Biochemist: How does a nanobody hold a patch where carboxylates, aromatic rings and exposed loop backbone lie side by side? Any polar group it buries loses water and needs a new partner. The target is a DUF7716 domain-containing protein from Pseudomonadota.

Target sequence: MNKITTLRDVLDGIDRQPWDFALYMPHGVDWNEGTPCAVLNPDDFDNEPDPDRPRFAVDHGLHYALGIQVIKSVVENARAQRQGATVSDLVSAFVYYYDNDAYIDWSNG

Starting nanobody: QLQLVESGGGLVQAGGSMRLSCAASRNIVKWESGWHRQAPGKQRELVAKIADDITYYADSVKGRFTISRDNTKNTVYLQMNSLKVEDTAVYYCAATSPSSTNEYWGQGTQVTVSS

Predicted complex (target, then binder):
């Protein structure tokens, strides 16, 4: 069942998300732990004009961000760098990856 | 922090052409980026922008200016043809991540079109 959740809940629960789904995020807002978002089947729109925009995403102003498998690798990378990584750390790592197509590197700080 | 550095400005005769470049300090392929300009005594105005390969142009420059980008060089270009004296302004590069409301700006490059 498609529903609005938060970035915090997605990142904390990444291992419970369907591996072949994707995270959809709003544009034009600062992304933080409370940002409303949805995990949707990117292939669930045979009768939609845009293959990257399921109807639920269109209705809630959400856009494809990253596939769940990619986000899982981002979270695993963050936790490998920083034992006890907080949700704030995970959000930082996710946003950095989204913006840069690269893992965040905490070795310098 | 993203840094943007404009180049390519200068003096050009009306009817001439000029290409502006905006080099980004990191990958901005997912970002909305573009060019604004500010003529003396006027408010800054959007000239052109590009996001997801979709372009927008102000009416005053349509058909004369082309925005493009080279993702391998993290660079956004503004090709300006058929320049008019009215195009004289400081041109600024700007970029915004979809994940943020903050805009990043370059320091600007002067374009002067002489008649």
């Amino acid at each position: 069942m498609n529903k609005i959740t938060t970035l915090r809940d997605v990142l904390d629960g990444i291992d419970r998300q369907p591996w072949d789904f994707a995270l959809y995020m709003p544009h034009g807002v600062d992304w933080n732990e409370g940002t409303p978002c949805a995990v949707l089947n990117p292939d669930d729109f045979d009768n939609e004009p845009d293959p990257d925009r399921p109807r639920f995403a269109v209705d809630h102003g959400l856009h494809y961000a990253l596939g769940i498998q990619v986000i899982k690798s981002v979270v695993e990378n963050a936790r490998a760098q920083r034992q006890g990584a907080t949700v704030s750390d995970l959000v930082s790592a996710f946003v950095y990856y989204y913006d840069n197509d690269a893992y965040i590197d905490w070795s310098n700080g | 922090q993203l840094q943007l550095v404009e180049s390519g400005g200068g003096l050009v005769q009306a009817g001439g052409s000029m290409r502006l470049s905006c080099a980004a300090s990191r990958n901005i392929v997912k970002w909305e980026s573009g060019w604004h300009r500010q003529a003396p005594g006027k408010q800054r105005e959007l000239v052109a922008k590009i996001a997801d390969d979709i372009t927008y142009y102000a009416d005053s420059v349509k058909g004369r200016f082309t925005i493009s980008r080279d993702n391998t060089k993290n660079t956004v270009y503004l090709q300006m043809n058929s320049l008019k004296v009215e195009d004289t302004a400081v041109y600024y590069c700007a970029a915004t991540s979809p994940s943020s409301t903050n805009e990043y700006w370059g320091q600007g490059t002067q374009v002067t079109v002489s008649s």

Structural biologist: Every structure and outcome here is computed, not measured. Numbering is sequential along each chain, with no antibody scheme.

Biochemist: Would serine 97 to methionine, in the binder's CDR3 loop, change predicted binding?

Structural biologist: The start has no reliable pose, so Ser97's contacts are unknown. Predicted binding is weaker. This variant can't be placed reliably either, so we keep the start.

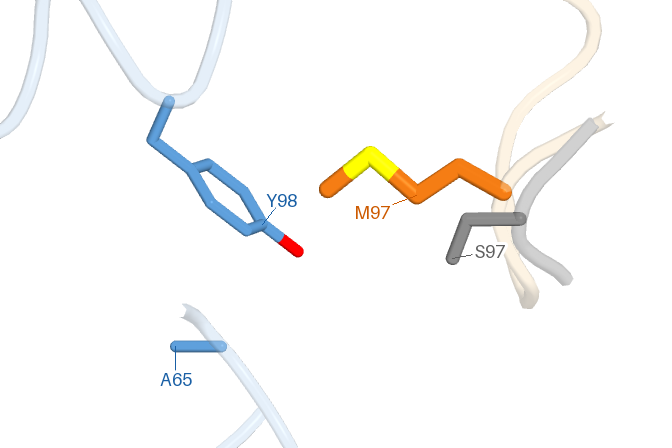
Serine 97 to methionine, with the old side chain gray, the new one orange, and target Ala65 and Tyr98 blue. In every panel, a dashed line is a polar contact in that particular model; the text goes by what most predictions agree on, which may be fewer bonds.

Biochemist: Could serine 99 to tryptophan, also in CDR3, cost some modelled grip?

Structural biologist: Ser99's partners are equally uncertain. Yes, the predicted grip loosens, with no dependable pose to explain why.

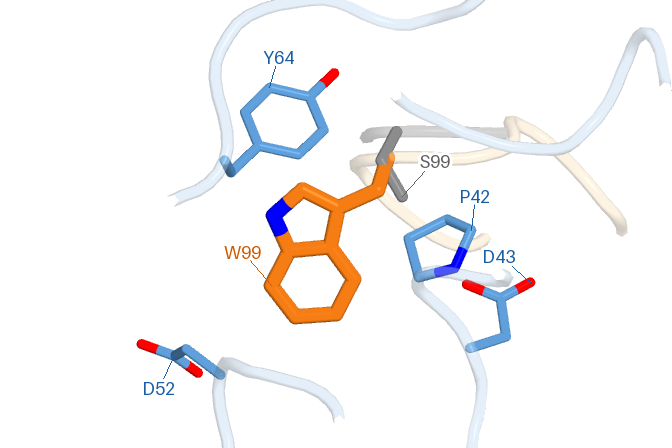
Serine 99 to tryptophan, with target Pro42, Asp43, Asp52 and Tyr64.

Biochemist: With alanine 51 to methionine, in CDR2, would computed binding get stronger?

Structural biologist: Ala51 has no contacts I can trust. Yes, predicted binding strengthens. A credible pose appears, with Met51 against target His27, so the longer nonpolar chain probably reaches a ring that alanine cannot. This becomes the best design so far.

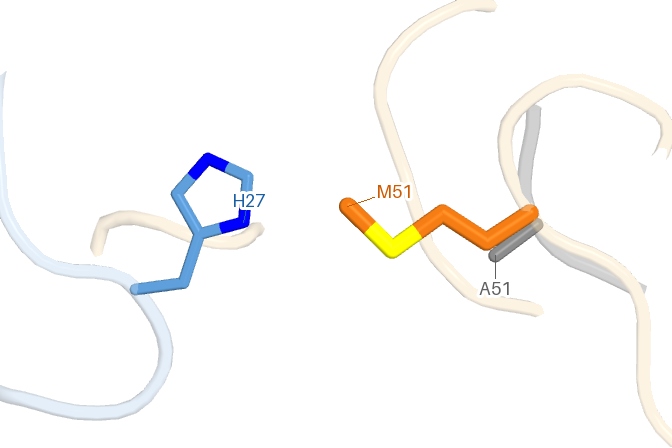
Alanine 51 to methionine, with target His27.

Biochemist: On that design, does threonine 101 to lysine improve predicted binding?

Structural biologist: Thr101, in CDR3, rests against target Val29 and Asp30, hydrogen-bonding to the latter through both backbone and side chain. No, predicted binding is far worse, and the pose becomes uncertain. Lysine's favorable charge apparently can't replace a short, well-placed hydroxyl.

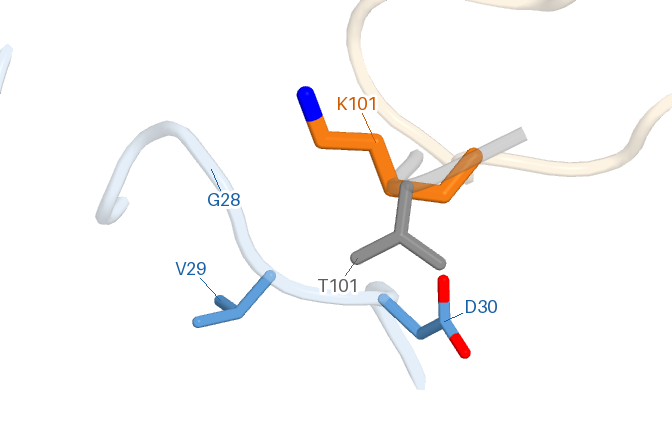
Threonine 101 to lysine, with target Gly28, Val29 and Asp30.

Biochemist: Up, down or flat after valine 29 to tyrosine, in CDR1?

Structural biologist: The binder's Val29 just grazes target Asp101. Down, in the prediction, with no settled pose. The ring may be too bulky, but so slight a contact explains little.

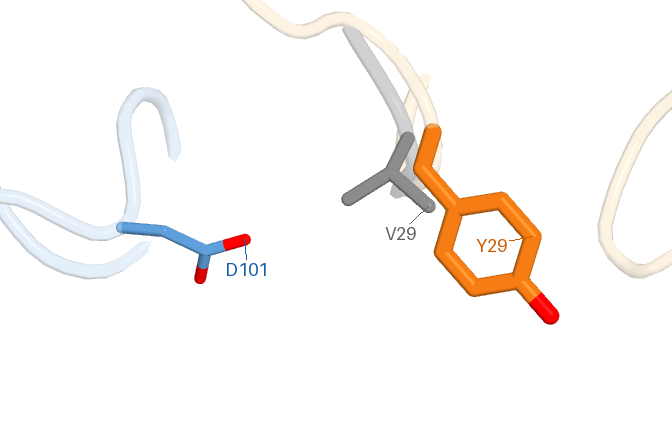
Valine 29 to tyrosine, with target Asp101.

Biochemist: With Met51 present, does serine 97 to methionine beat the best design so far?

Structural biologist: Here Ser97 hydrogen-bonds to target Asp99. No, it's predicted to be a far poorer binder, without a reliable pose. Methionine can't donate that bond, which probably matters.

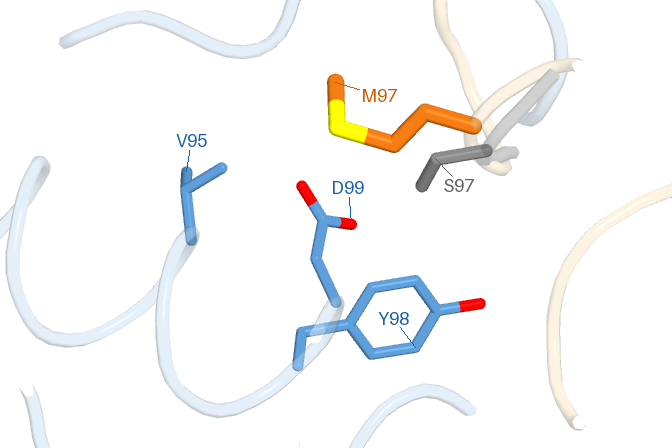
Serine 97 to methionine, with target Val95, Tyr98 and Asp99.

Biochemist: Would serine 100 to arginine, in CDR3, make any difference?

Structural biologist: Ser100 pairs backbone to backbone with target Val29. Yes, modelled binding is much weaker and the placement doubtful. A large side chain may keep the two backbones from meeting.

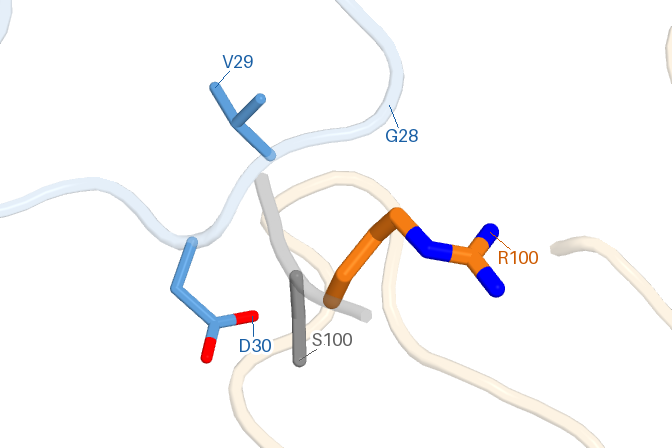
Serine 100 to arginine, with target Gly28, Val29 and Asp30.

Biochemist: Could arginine 26 to methionine, in CDR1, loosen the modelled hold?

Structural biologist: Arg26 hydrogen-bonds to target Asn100. Yes, the predicted hold loosens greatly, and no clear pose remains. Losing that donor, or a positive charge near an acidic surface, could be responsible.

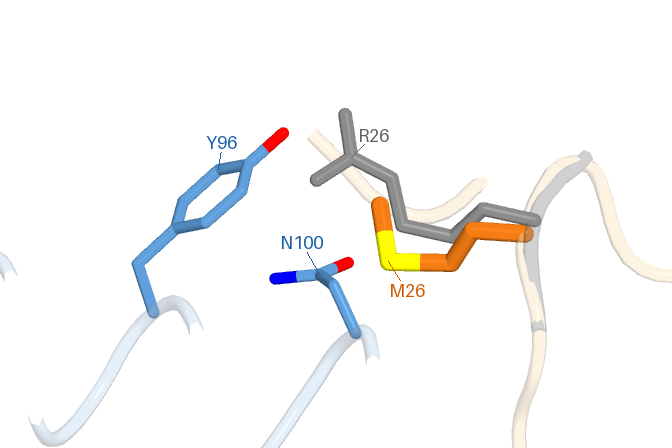
Arginine 26 to methionine, with target Tyr96 and Asn100.

Biochemist: If the binder carried serine 99 to lysine, would its predicted binding strengthen?

Structural biologist: Ser99 nestles against target Trp31 and Tyr98, shares a backbone hydrogen bond with that tryptophan, and hydrogen-bonds to target Asp99. No, binding is expected to weaken sharply. The pose becomes unreliable, suggesting too little room for lysine.

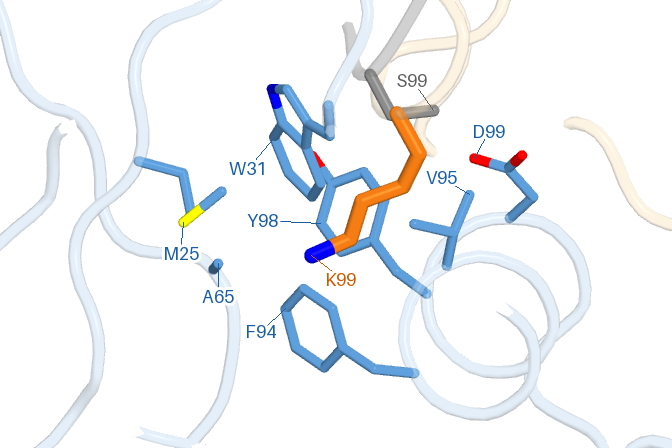
Serine 99 to lysine, with target residues including Trp31, Tyr98 and Asp99.

Biochemist: Does asparagine 102 to threonine, in CDR3, improve computed binding?

Structural biologist: Asn102 only brushes target Asp30. Yes, predicted binding improves. Thr102 touches it just as lightly, but binder Lys30 gains a hydrogen bond to the backbone of target Tyr98. The effect may be indirect, perhaps through loop shape. We carry Thr102 forward with Met51.

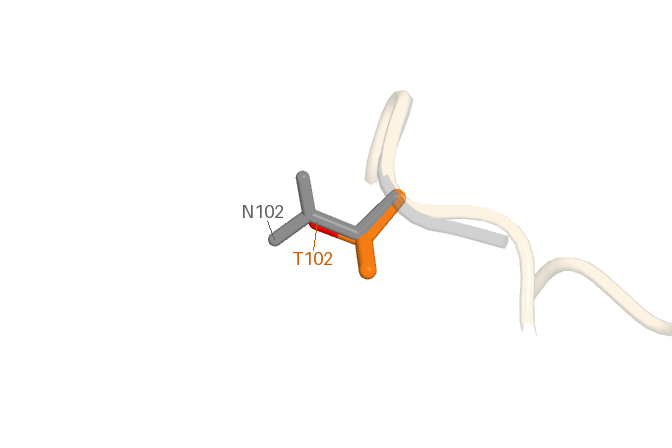
Asparagine 102 to threonine, with no target residue close enough to draw.

Biochemist: Up, down or flat after threonine 101 to arginine?

Structural biologist: Thr101 still lies against target Val29 and Asp30, with its hydrogen bonds to the aspartate. Far down, by prediction, with no trustworthy pose. Like lysine, arginine is probably too long to reproduce that fit.

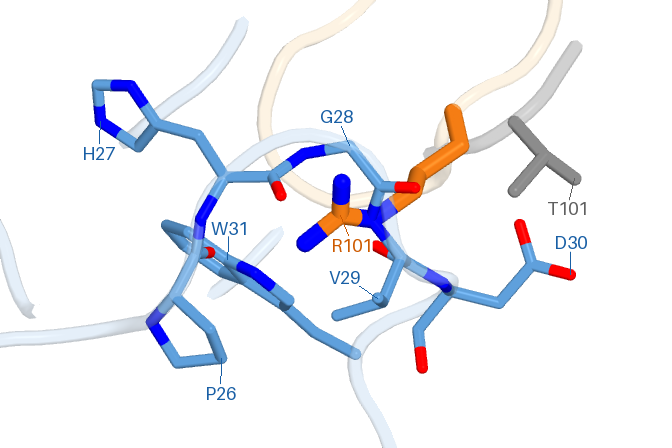
Threonine 101 to arginine, with target Pro26 through Trp31.

Biochemist: Is the serine 99 to isoleucine variant expected to be a better binder than the best design so far?

Structural biologist: Ser99 keeps its place against target Trp31 and Tyr98, with its hydroxyl engaging target Asp99. No, it's predicted to be far poorer, and it can't be placed with confidence. A greasy side chain might seem to suit aromatic neighbors, but isoleucine lacks the hydroxyl and its branches probably crowd them.

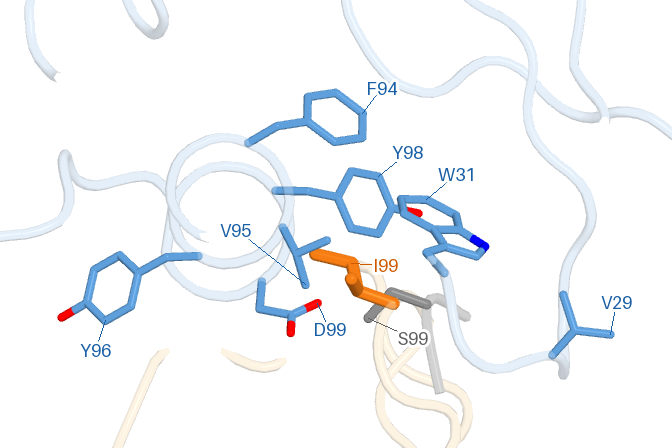
Serine 99 to isoleucine, with target residues including Trp31, Val95, Tyr98 and Asp99.

Biochemist: With Thr102 beside it, would threonine 101 to lysine change predicted binding?

Structural biologist: Thr101 has the same contacts with target Val29 and Asp30. Yes, computed binding is far weaker and the pose again uncertain. Changing the neighbor doesn't seem to ease the demands on this position.

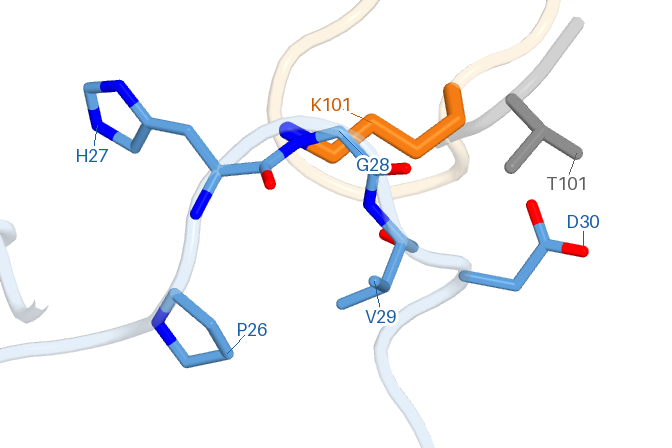
Threonine 101 to lysine, with target Pro26 through Asp30.

Biochemist: Could lysine 30 to histidine, in CDR1, cost some predicted grip?

Structural biologist: Lys30 lies against target Tyr98, hydrogen-bonds to its backbone, and forms a salt bridge with target Asp101. Yes, the modelled grip loosens. His30 still touches the tyrosine, but the hydrogen bond and salt bridge are gone, probably because histidine is shorter and mostly uncharged.

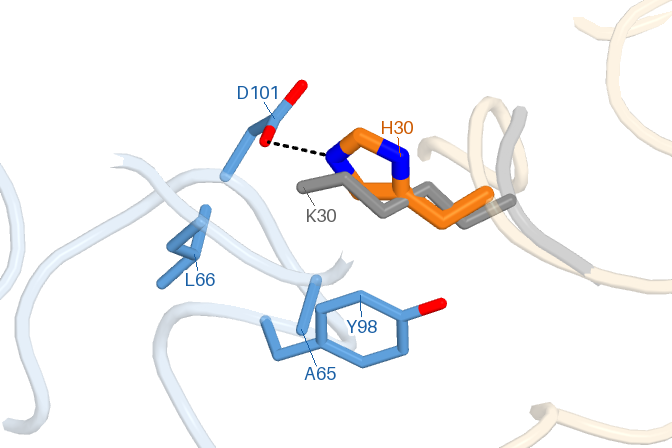
Lysine 30 to histidine, with target Ala65, Leu66, Tyr98 and Asp101.

Biochemist: If the binder carried serine 99 to tyrosine, would modelled binding get stronger?

Structural biologist: Ser99 is again tucked against target Trp31 and Tyr98 and hydrogen-bonded to target Asp99. No, it's predicted to weaken greatly, leaving no convincing pose. Tyrosine has a hydroxyl too, but at the far end of a ring. Taken with tryptophan, lysine and isoleucine, this suggests the position needs something small.

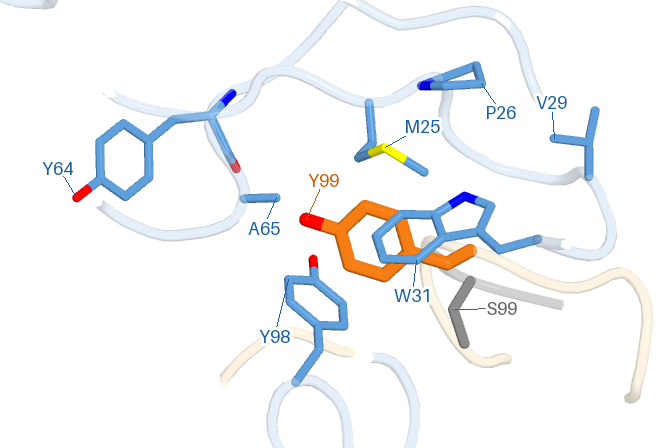
Serine 99 to tyrosine, with target residues including Val29, Trp31 and Tyr98.

Biochemist: Does lysine 30 to methionine improve predicted binding?

Structural biologist: Lys30 offers its chain to target Tyr98, and its charged tip to that residue's backbone and to target Asp101. No, computed binding is far worse, and the pose is in doubt. Methionine is long and flexible like lysine, so the missing charged donor is the likely cause. The contacts don't explain why it fares worse than histidine.

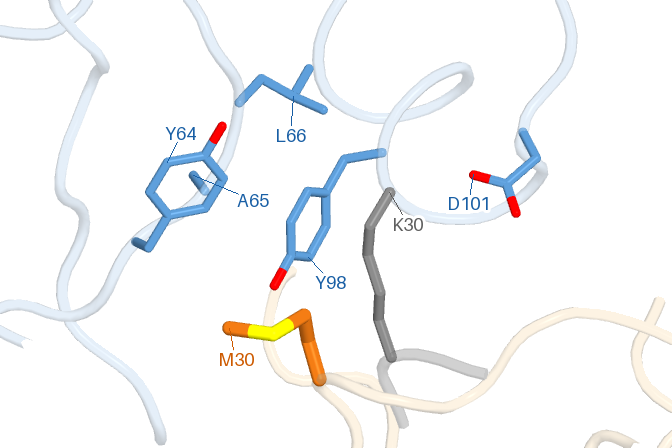
Lysine 30 to methionine, with target Tyr64, Ala65, Leu66, Tyr98 and Asp101.

Biochemist: Up, down or flat after serine 100 to glutamate?

Structural biologist: In the best design so far, Ser100 pairs with the backbone of target Val29 and also hydrogen-bonds to target Asp30. Predicted binding goes far down, with no dependable placement. Glutamate could repel that aspartate, but arginine also fares badly here, so extra size or the lost hydroxyl seems a better common explanation.

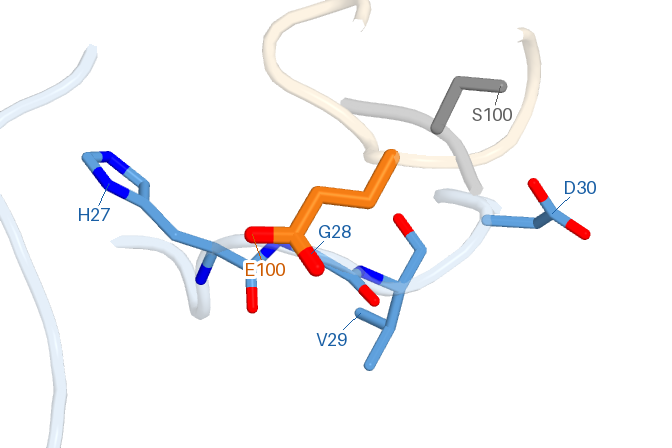
Serine 100 to glutamate, with target His27, Gly28, Val29 and Asp30.

Biochemist: Is the lysine 30 to arginine variant expected to beat the best design so far?

Structural biologist: Lys30 holds target Tyr98 by packing and a hydrogen bond, and pairs with target Asp101. Yes, it's predicted to be a far better binder. Arg30 keeps all of that and adds a hydrogen bond to the backbone of target Tyr97, while binder Val29 settles against target Asp101. The broad guanidinium group probably spans neighboring carbonyls near the helix end better than lysine's amine can. We keep this edit.

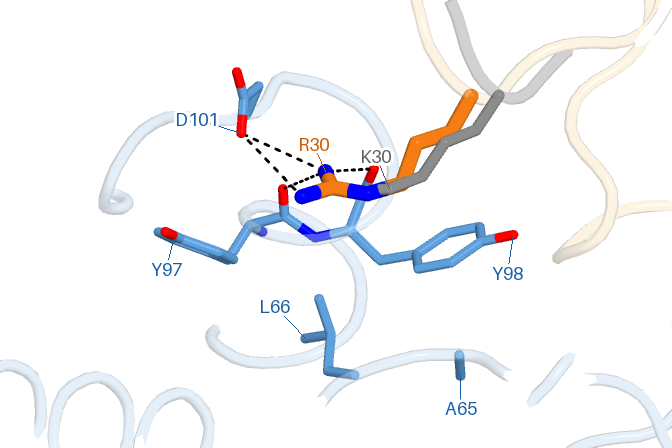
Lysine 30 to arginine, with target Ala65, Leu66, Tyr97, Tyr98 and Asp101.

Biochemist: Which design comes out best overall?

Structural biologist: The one combining alanine 51 to methionine, asparagine 102 to threonine, and lysine 30 to arginine. It is predicted to bind far better than the start, and its interface is modelled with confidence.

Final nanobody: QLQLVESGGGLVQAGGSMRLSCAASRNIVRWESGWHRQAPGKQRELVAKIMDDITYYADSVKGRFTISRDNTKNTVYLQMNSLKVEDTAVYYCAATSPSSTTEYWGQGTQVTVSS

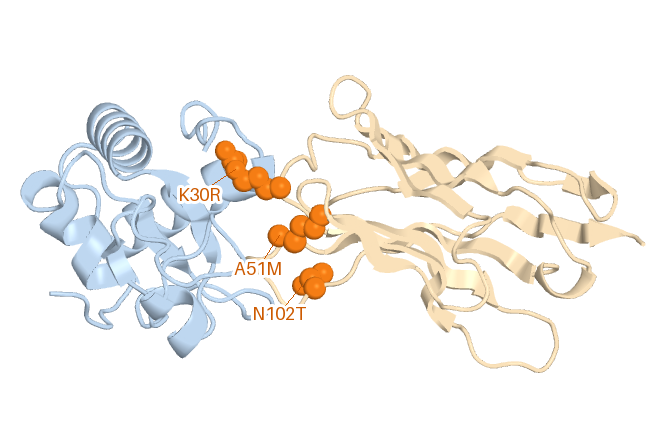
The whole final complex, with the target pale blue, the binder pale orange, and the side chains that differ from the start as orange spheres.

Biochemist: So what does this target want from a binder?

Structural biologist: The predictions favor compact residues in CDR3, which probably let its backbone lie along the target loop from Gly28 to Trp31. Binder Pro98 rests against target His27 and Tyr98. Short hydroxyl side chains answer the carboxylates: binder Ser97 and Ser99 reach target Asp99, while binder Ser100 and Thr101 reach target Asp30.

In CDR1, they favor a long, positive hydrogen-bond donor at position 30, with arginine the best of those tried, serving both target Asp101 and the nearby helix backbone. Around it, binder Asn27, Val29 and Trp31 lie against target Asn100, Asp101 and Asp99 respectively. They also prefer methionine to alanine at binder position 51, against target His27, and threonine to asparagine at 102, perhaps for an indirect reason.

They disfavor larger side chains at binder positions 97, 99, 100 and 101, tyrosine at 29, and giving up the charged donors at 26 and 30. Even on this acidic patch, a positive charge seems to help only where there is room for the side chain that carries it.